The surface this nanobody covers is made of several strands and neighbouring loops, where hydrophobic side chains lie beside a few charged ones. It belongs to a DUF1249 domain-containing protein from a Gammaproteobacteria bacterium.

Target sequence: MLSDQLCATSWRARPRSFVSLMTLYESNYIRLGWVIPDLPHLPATAVAMVPGEPPLEASVRERSRYTTTLELSCLFLEAGGLARDPRLAIRVYHDARLVEACAAAGGDTGTQAGDSRWSSNMLLNKWLEYCADRGYRFALAPA

Starting nanobody: DVQLVESGGGLVQPGGSLRLSCAASESIIRNNHMAWYRQGPGEQRELVAVIFPNDFIMYADSVKGRFTISRDNAKNMVYLLMSNLRPEDTAVYYCNREADIPWGQGTQVTVSS

Predicted starting complex, target first:
Amino acid sequence: MLSDQLCATSWRARPRSFVSLMTLYESNYIRLGWVIPDLPHLPATAVAMVPGEPPLEASVRERSRYTTTLELSCLFLEAGGLARDPRLAIRVYHDARLVEACAAAGGDTGTQAGDSRWSSNMLLNKWLEYCADRGYRFALAPA
Amino acid sequence: DVQLVESGGGLVQPGGSLRLSCAASESIIRNNHMAWYRQGPGEQRELVAVIFPNDFIMYADSVKGRFTISRDNAKNMVYLLMSNLRPEDTAVYYCNREADIPWGQGTQVTVSS
């Protein structure tokens, strides 16, 4: 299994390059595995809890043999209903072992130049590290 | 098509208690968060409480400490135990997931002396 060390040396040194972006996607895959270790069996909607922290929701939008698209959100209670902030759509490429952050509406990852794509995936990468460090983990539901 | 049926409302005096019930389709409550909403006279519908599949619960500040949401997966039921009721709690109460299921008729709760 690839370690996250390659991501630390490659993309930190040359942000926004094509090589750095692919290395970032690889790091996202590793980090997603810390938070969702059993993605194939993740229910369509799941919530991970850490005492004293907002709930983290995973919502599967599309699941196929080669890809899974899901949203990750922190949940907050407001007068009008549940609010989600942050809220990131992500796509998992199973065979390639890559995870990218997508635009929430329609899954368009190429709407903006590399800065936007790079920034979204950096946000995802840092957020996954934070979630893992806080202890967020989507365990299998009890039978 | 999921259908939601609320019951258990009524007229109570201030300080009283009521238990509301929401019957839903068999599979929805086990795997989804579920919520109670209420709509008072001339007001917008507001979220009151949410229960998640792992039993995490969130309450609106106005009801925290007085209301208890719970569920029974075997019966496909969600409950709202309301204690220490106040006139401000007068409303029609509805259950839903996130306002994304057709609303039921609701159940009227009236708190007055």

Nothing here is measured in a lab: every structure and outcome is computed. Numbering runs sequentially along each chain rather than following an antibody scheme. Each mutant is built on, and compared with, the working design, meaning the best so far. Every swap is in the binder.

## Mutant 1: H33E

Q: H33, in CDR1, grazes target E57, L82 and R84. After H33E, is the binder predicted to attach better?

A: No, far less well. No reliable pose emerges. A plausible reason is that the new negative charge is repelled by target E57.

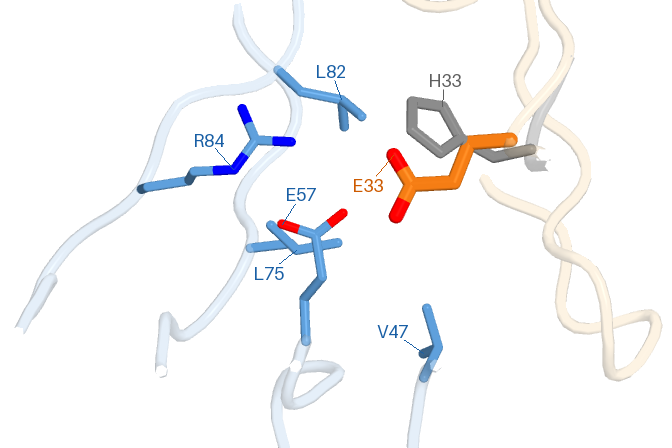
H33E, laid onto the earlier pose near target E57, L82 and R84, with the old side chain gray, the new one orange and target residues blue. In every panel, a dashed line is a polar contact in that particular model; only those that persist from model to model count as bonds in the text.

## Mutant 2: E98S

Q: E98, in CDR3, forms a salt bridge with target R84 and rests on L82, though it lies near the like-charged E57. Is predicted binding stronger or weaker with E98S?

A: Much weaker, and the binder's placement becomes uncertain. Short, neutral serine cannot replace the salt bridge, which probably outweighs any relief from repulsion.

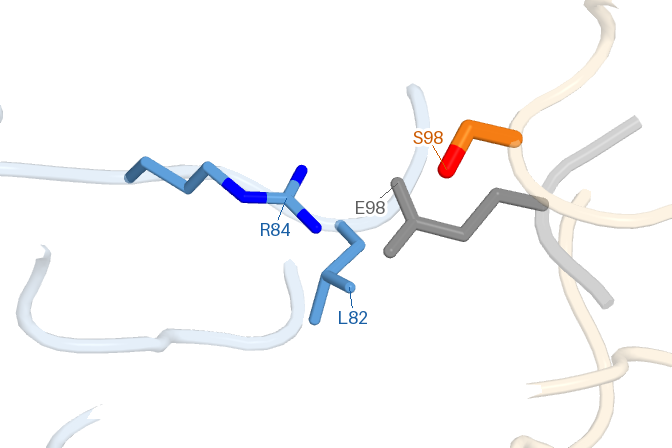
E98S with target L82 and R84.

## Mutant 3: Y59F

Q: Y59, in CDR2, only brushes target L77. Is Y59F expected to weaken binding?

A: No, it is essentially unchanged. F59 brushes the same leucine, and binder L47 gains contact with target L82. The tyrosine hydroxyl seems dispensable, but the starting design stays.

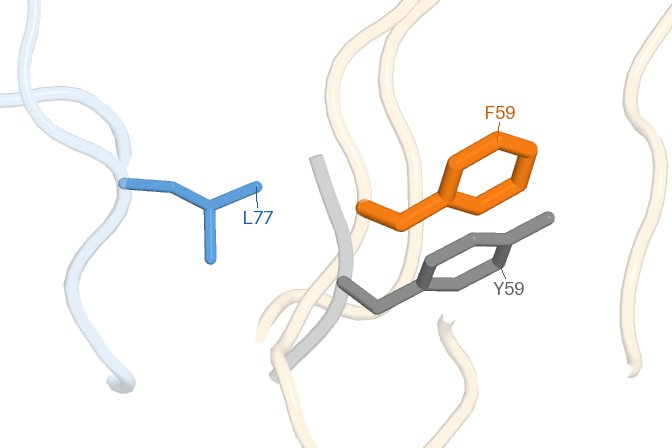
Y59F with target L77.

## Mutant 4: N31I/D55G

Q: N31, in CDR1, lightly touches target T45, while the binder's D55, in CDR2, has no lasting contact. Does N31I/D55G improve modelled attachment?

A: No, it is about as before. Neither new residue keeps hold of the target, so both positions probably lie outside the interface proper.

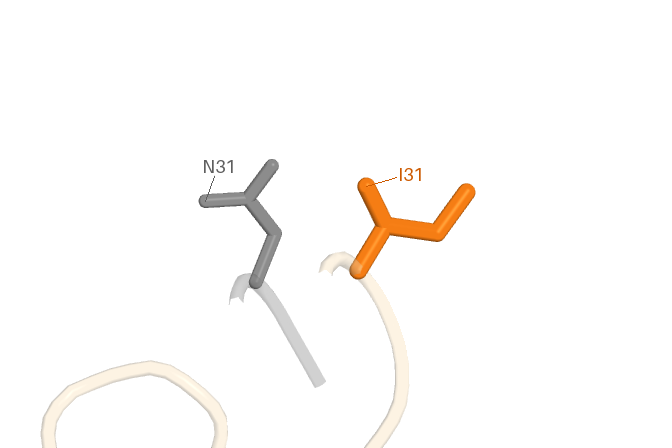
N31I, with no target residue close enough to draw.

## Mutant 5: V50F

Q: V50, in CDR2, packs against target L82. Which word fits the predicted binding of V50F, stronger or weaker?

A: Weaker, by a wide margin, with no dependable pose. Both side chains are hydrophobic, so size is the likely problem: a ring may not fit where valine does.

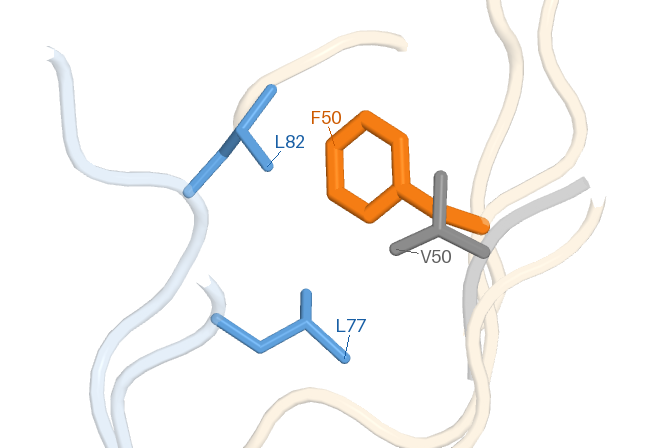
V50F with target L77 and L82.

## Mutant 6: F56M/Y59T

Q: In CDR2, F56 lies against target loop residues M49 and P55, and Y59 skims target L77. Does F56M/Y59T weaken computed binding?

A: No, it strengthens it, and this becomes the working design. M56 keeps target M49 but leaves P55, which binder F52 now covers. T59 still skims target L77, and binder H33 gains a hydrogen bond to target E57. Flexible methionine may let its neighbours settle, but neither swap is tested alone, so the credit belongs to the pair.

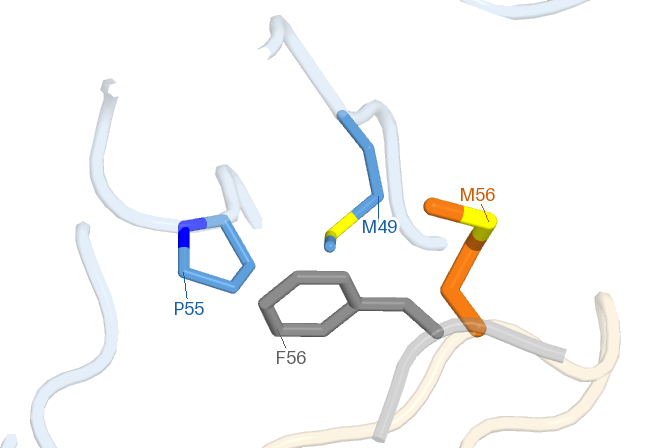
F56M with target M49 and P55.

## Mutant 7: N54Y

Q: N54, in CDR2, hydrogen-bonds to the backbone of target V47. Is attachment predicted to be better after N54Y?

A: No, it is worse. Y54 loses that bond and merely grazes target P142. Binder H33 loses its bond to target E57, and target L82 trades binder V50 for H33 and E98. The bulky ring probably shifts the fit.

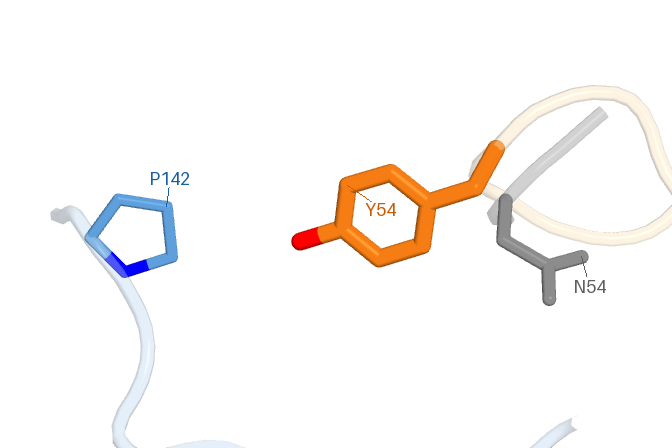
N54Y near target P142, with the old binder laid onto the new pose.

## Mutant 8: E98S

Q: In the current working design, E98 still pairs with target R84. Should we expect stronger or weaker binding from E98S here?

A: Far weaker in the prediction, again without a trustworthy pose. The same result in two backgrounds suggests that the salt bridge anchors the binder.

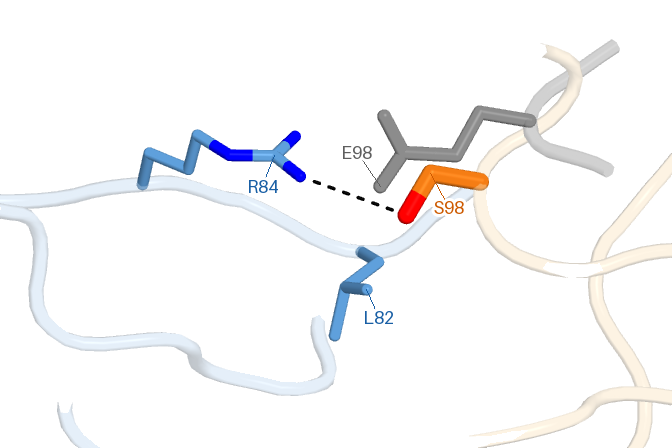
E98S beside target L82 and R84.

## Mutant 9: H33E/N54Y

Q: H33 hydrogen-bonds to target E57, and N54 to the backbone of target V47. Does H33E/N54Y make a weaker binder in the model?

A: Yes, weaker. E33 forms a salt bridge with target R84 but sits near the negative E57. Y54 lies across target T45, A46, V47 and E57, and hydrogen-bonds to the last. Packing shifts around them: binder F52 leaves target V47 and P55 to binder M56, and replaces binder V50 on target L82. The new contacts apparently do not repay the repulsion and the lost original bonds.

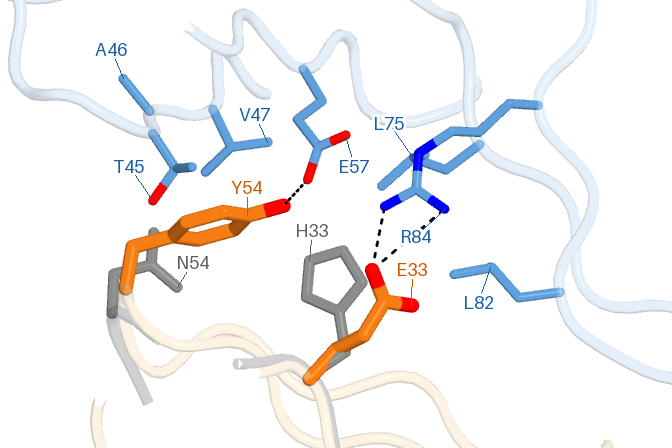
H33E/N54Y near target T45, A46, V47, E57 and R84, with the old binder laid onto the new pose.

## Mutant 10: H33E

Q: With N54 left in place, H33E alone replaces the histidine bonded to target E57. Is the binder predicted to attach better?

A: No, much less well, and no convincing pose is found. Repulsion from target E57 is again the likely cause. The loss is milder in mutant 9, perhaps because Y54 supports an alternative fit.

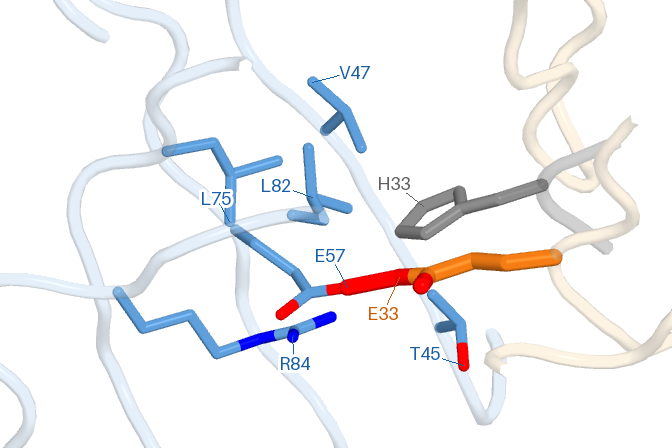
H33E among target E57, L75, L82 and R84.

## Mutant 11: H33N

Q: H33N puts a neutral amide in place of the ring that bonds to target E57. Is computed binding stronger or weaker?

A: Neither; it is about equal. N33 keeps the hydrogen bond. Unlike glutamate, both histidine and asparagine can donate one to a carboxylate, which may be what matters here. The working design keeps H33.

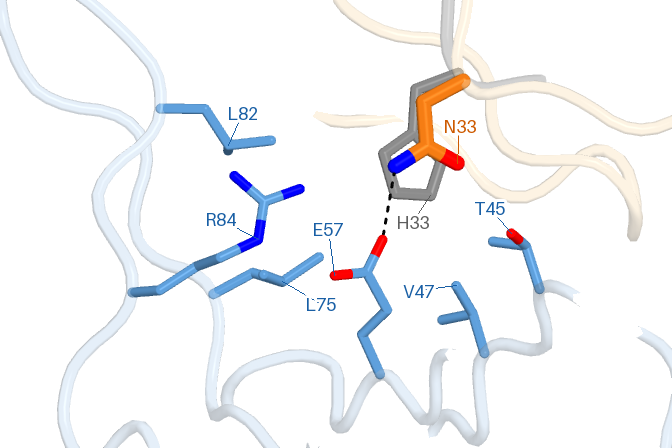
H33N among target E57, L75, L82 and R84.

## Mutant 12: P53V

Q: P53, in CDR2, makes only glancing contact with target T45 and V47. Is P53V predicted to weaken binding?

A: No, it strengthens it, and the swap joins the working design. V53 packs along target T45, A46 and V47. Binder N54 now rests on target V47 and binder F52 reaches target L82, although binder M58 lets go of target F76. Branched valine probably covers this strand better than proline's ring does.

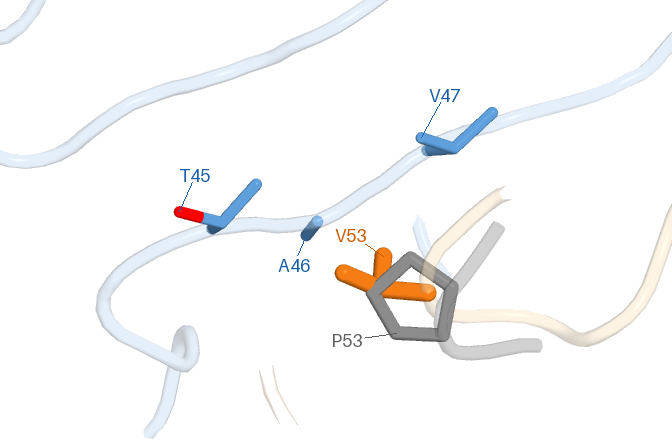
P53V with target T45, A46 and V47.

## Mutant 13: A99G

Q: A99, in CDR3, has no persistent contact with the target. Does modelled attachment improve after A99G?

A: No, it is much as before. G99 makes no lasting contact either, so the missing methyl group presumably matters little. A99 stays.

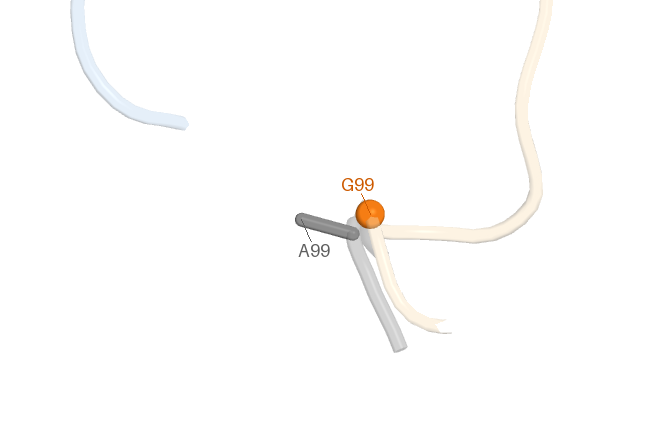
A99G, with no target residue near enough to show.

## Mutant 14: T59I

Q: T59 just reaches target L77. Is predicted binding stronger or weaker with T59I?

A: Neither; the two are about level, and T59 stays. Isoleucine also only skims that leucine, as tyrosine and phenylalanine do. This position seems too peripheral for extra hydrophobicity to help.

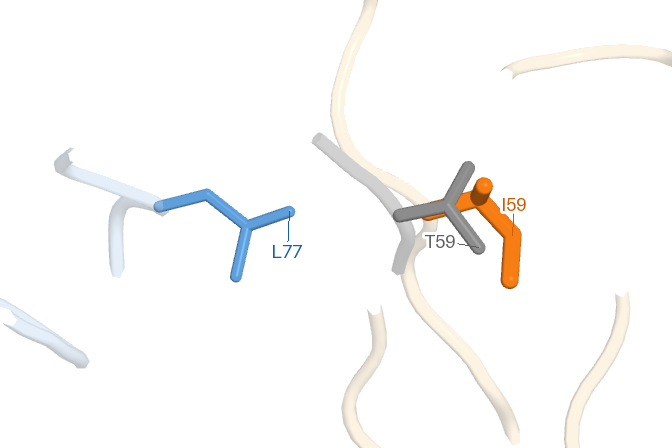
T59I with target L77.

## Mutant 15: F52L

Q: F52, in CDR2, packs against target P55, L75 and L82. Is F52L expected to make a weaker binder?

A: No, a stronger one, and it becomes the working design. L52 keeps target P55 and L75 and exchanges L82 for V47. Binder H33 now rests on target L82, and binder M58 regains target F76. The smaller leucine probably gives its neighbours room while keeping the patch hydrophobic.

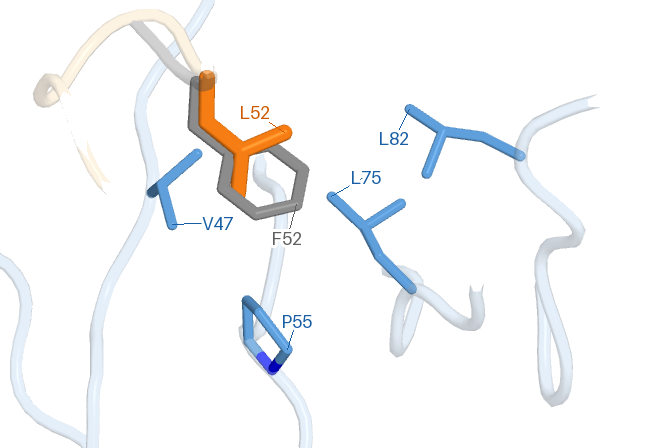
F52L with target V47, P55, L75 and L82.

## What this target wants

The best design carries F52L/P53V/F56M/Y59T. It is predicted to bind far better than the starting nanobody, with a confidently modelled interface.

Final sequence: DVQLVESGGGLVQPGGSLRLSCAASESIIRNNHMAWYRQGPGEQRELVAVILVNDMIMTADSVKGRFTISRDNAKNMVYLLMSNLRPEDTAVYYCNREADIPWGQGTQVTVSS

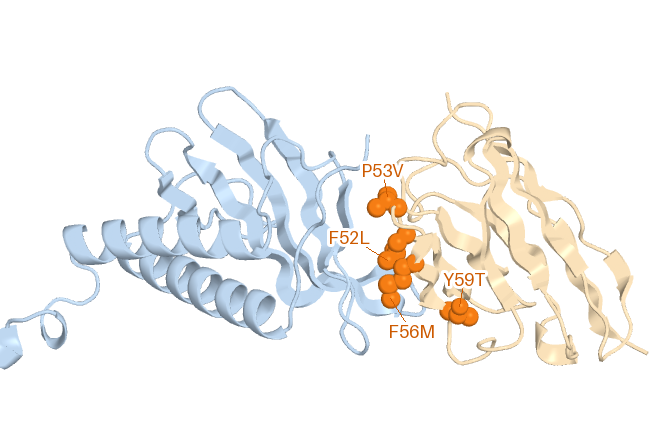
The whole final complex, with the target pale blue, the binder pale orange and the side chains that differ from the start as orange spheres.

The predictions favor moderately sized hydrophobic side chains in CDR2: V50 on target L82, L52 on target V47, P55 and L75, V53 along target T45 to V47, and M56 on target M49 and P55. Two binder residues that are never swapped complete the patch. M58 covers target P55, F76, L77 and L82, while framework L47 meets target L77 and G81 and forms a backbone hydrogen bond with target A79.

Among polar residues, the predictions favor E98 opposite target R84, histidine or asparagine at binder position 33 facing target E57, and the compact N54 beside target V47. They disfavor glutamate at 33, losing the charge at 98, phenylalanine at 50 and tyrosine at 54. Binder positions 31, 55, 59 and 99 have little contact with the target and appear tolerant of the swaps tried.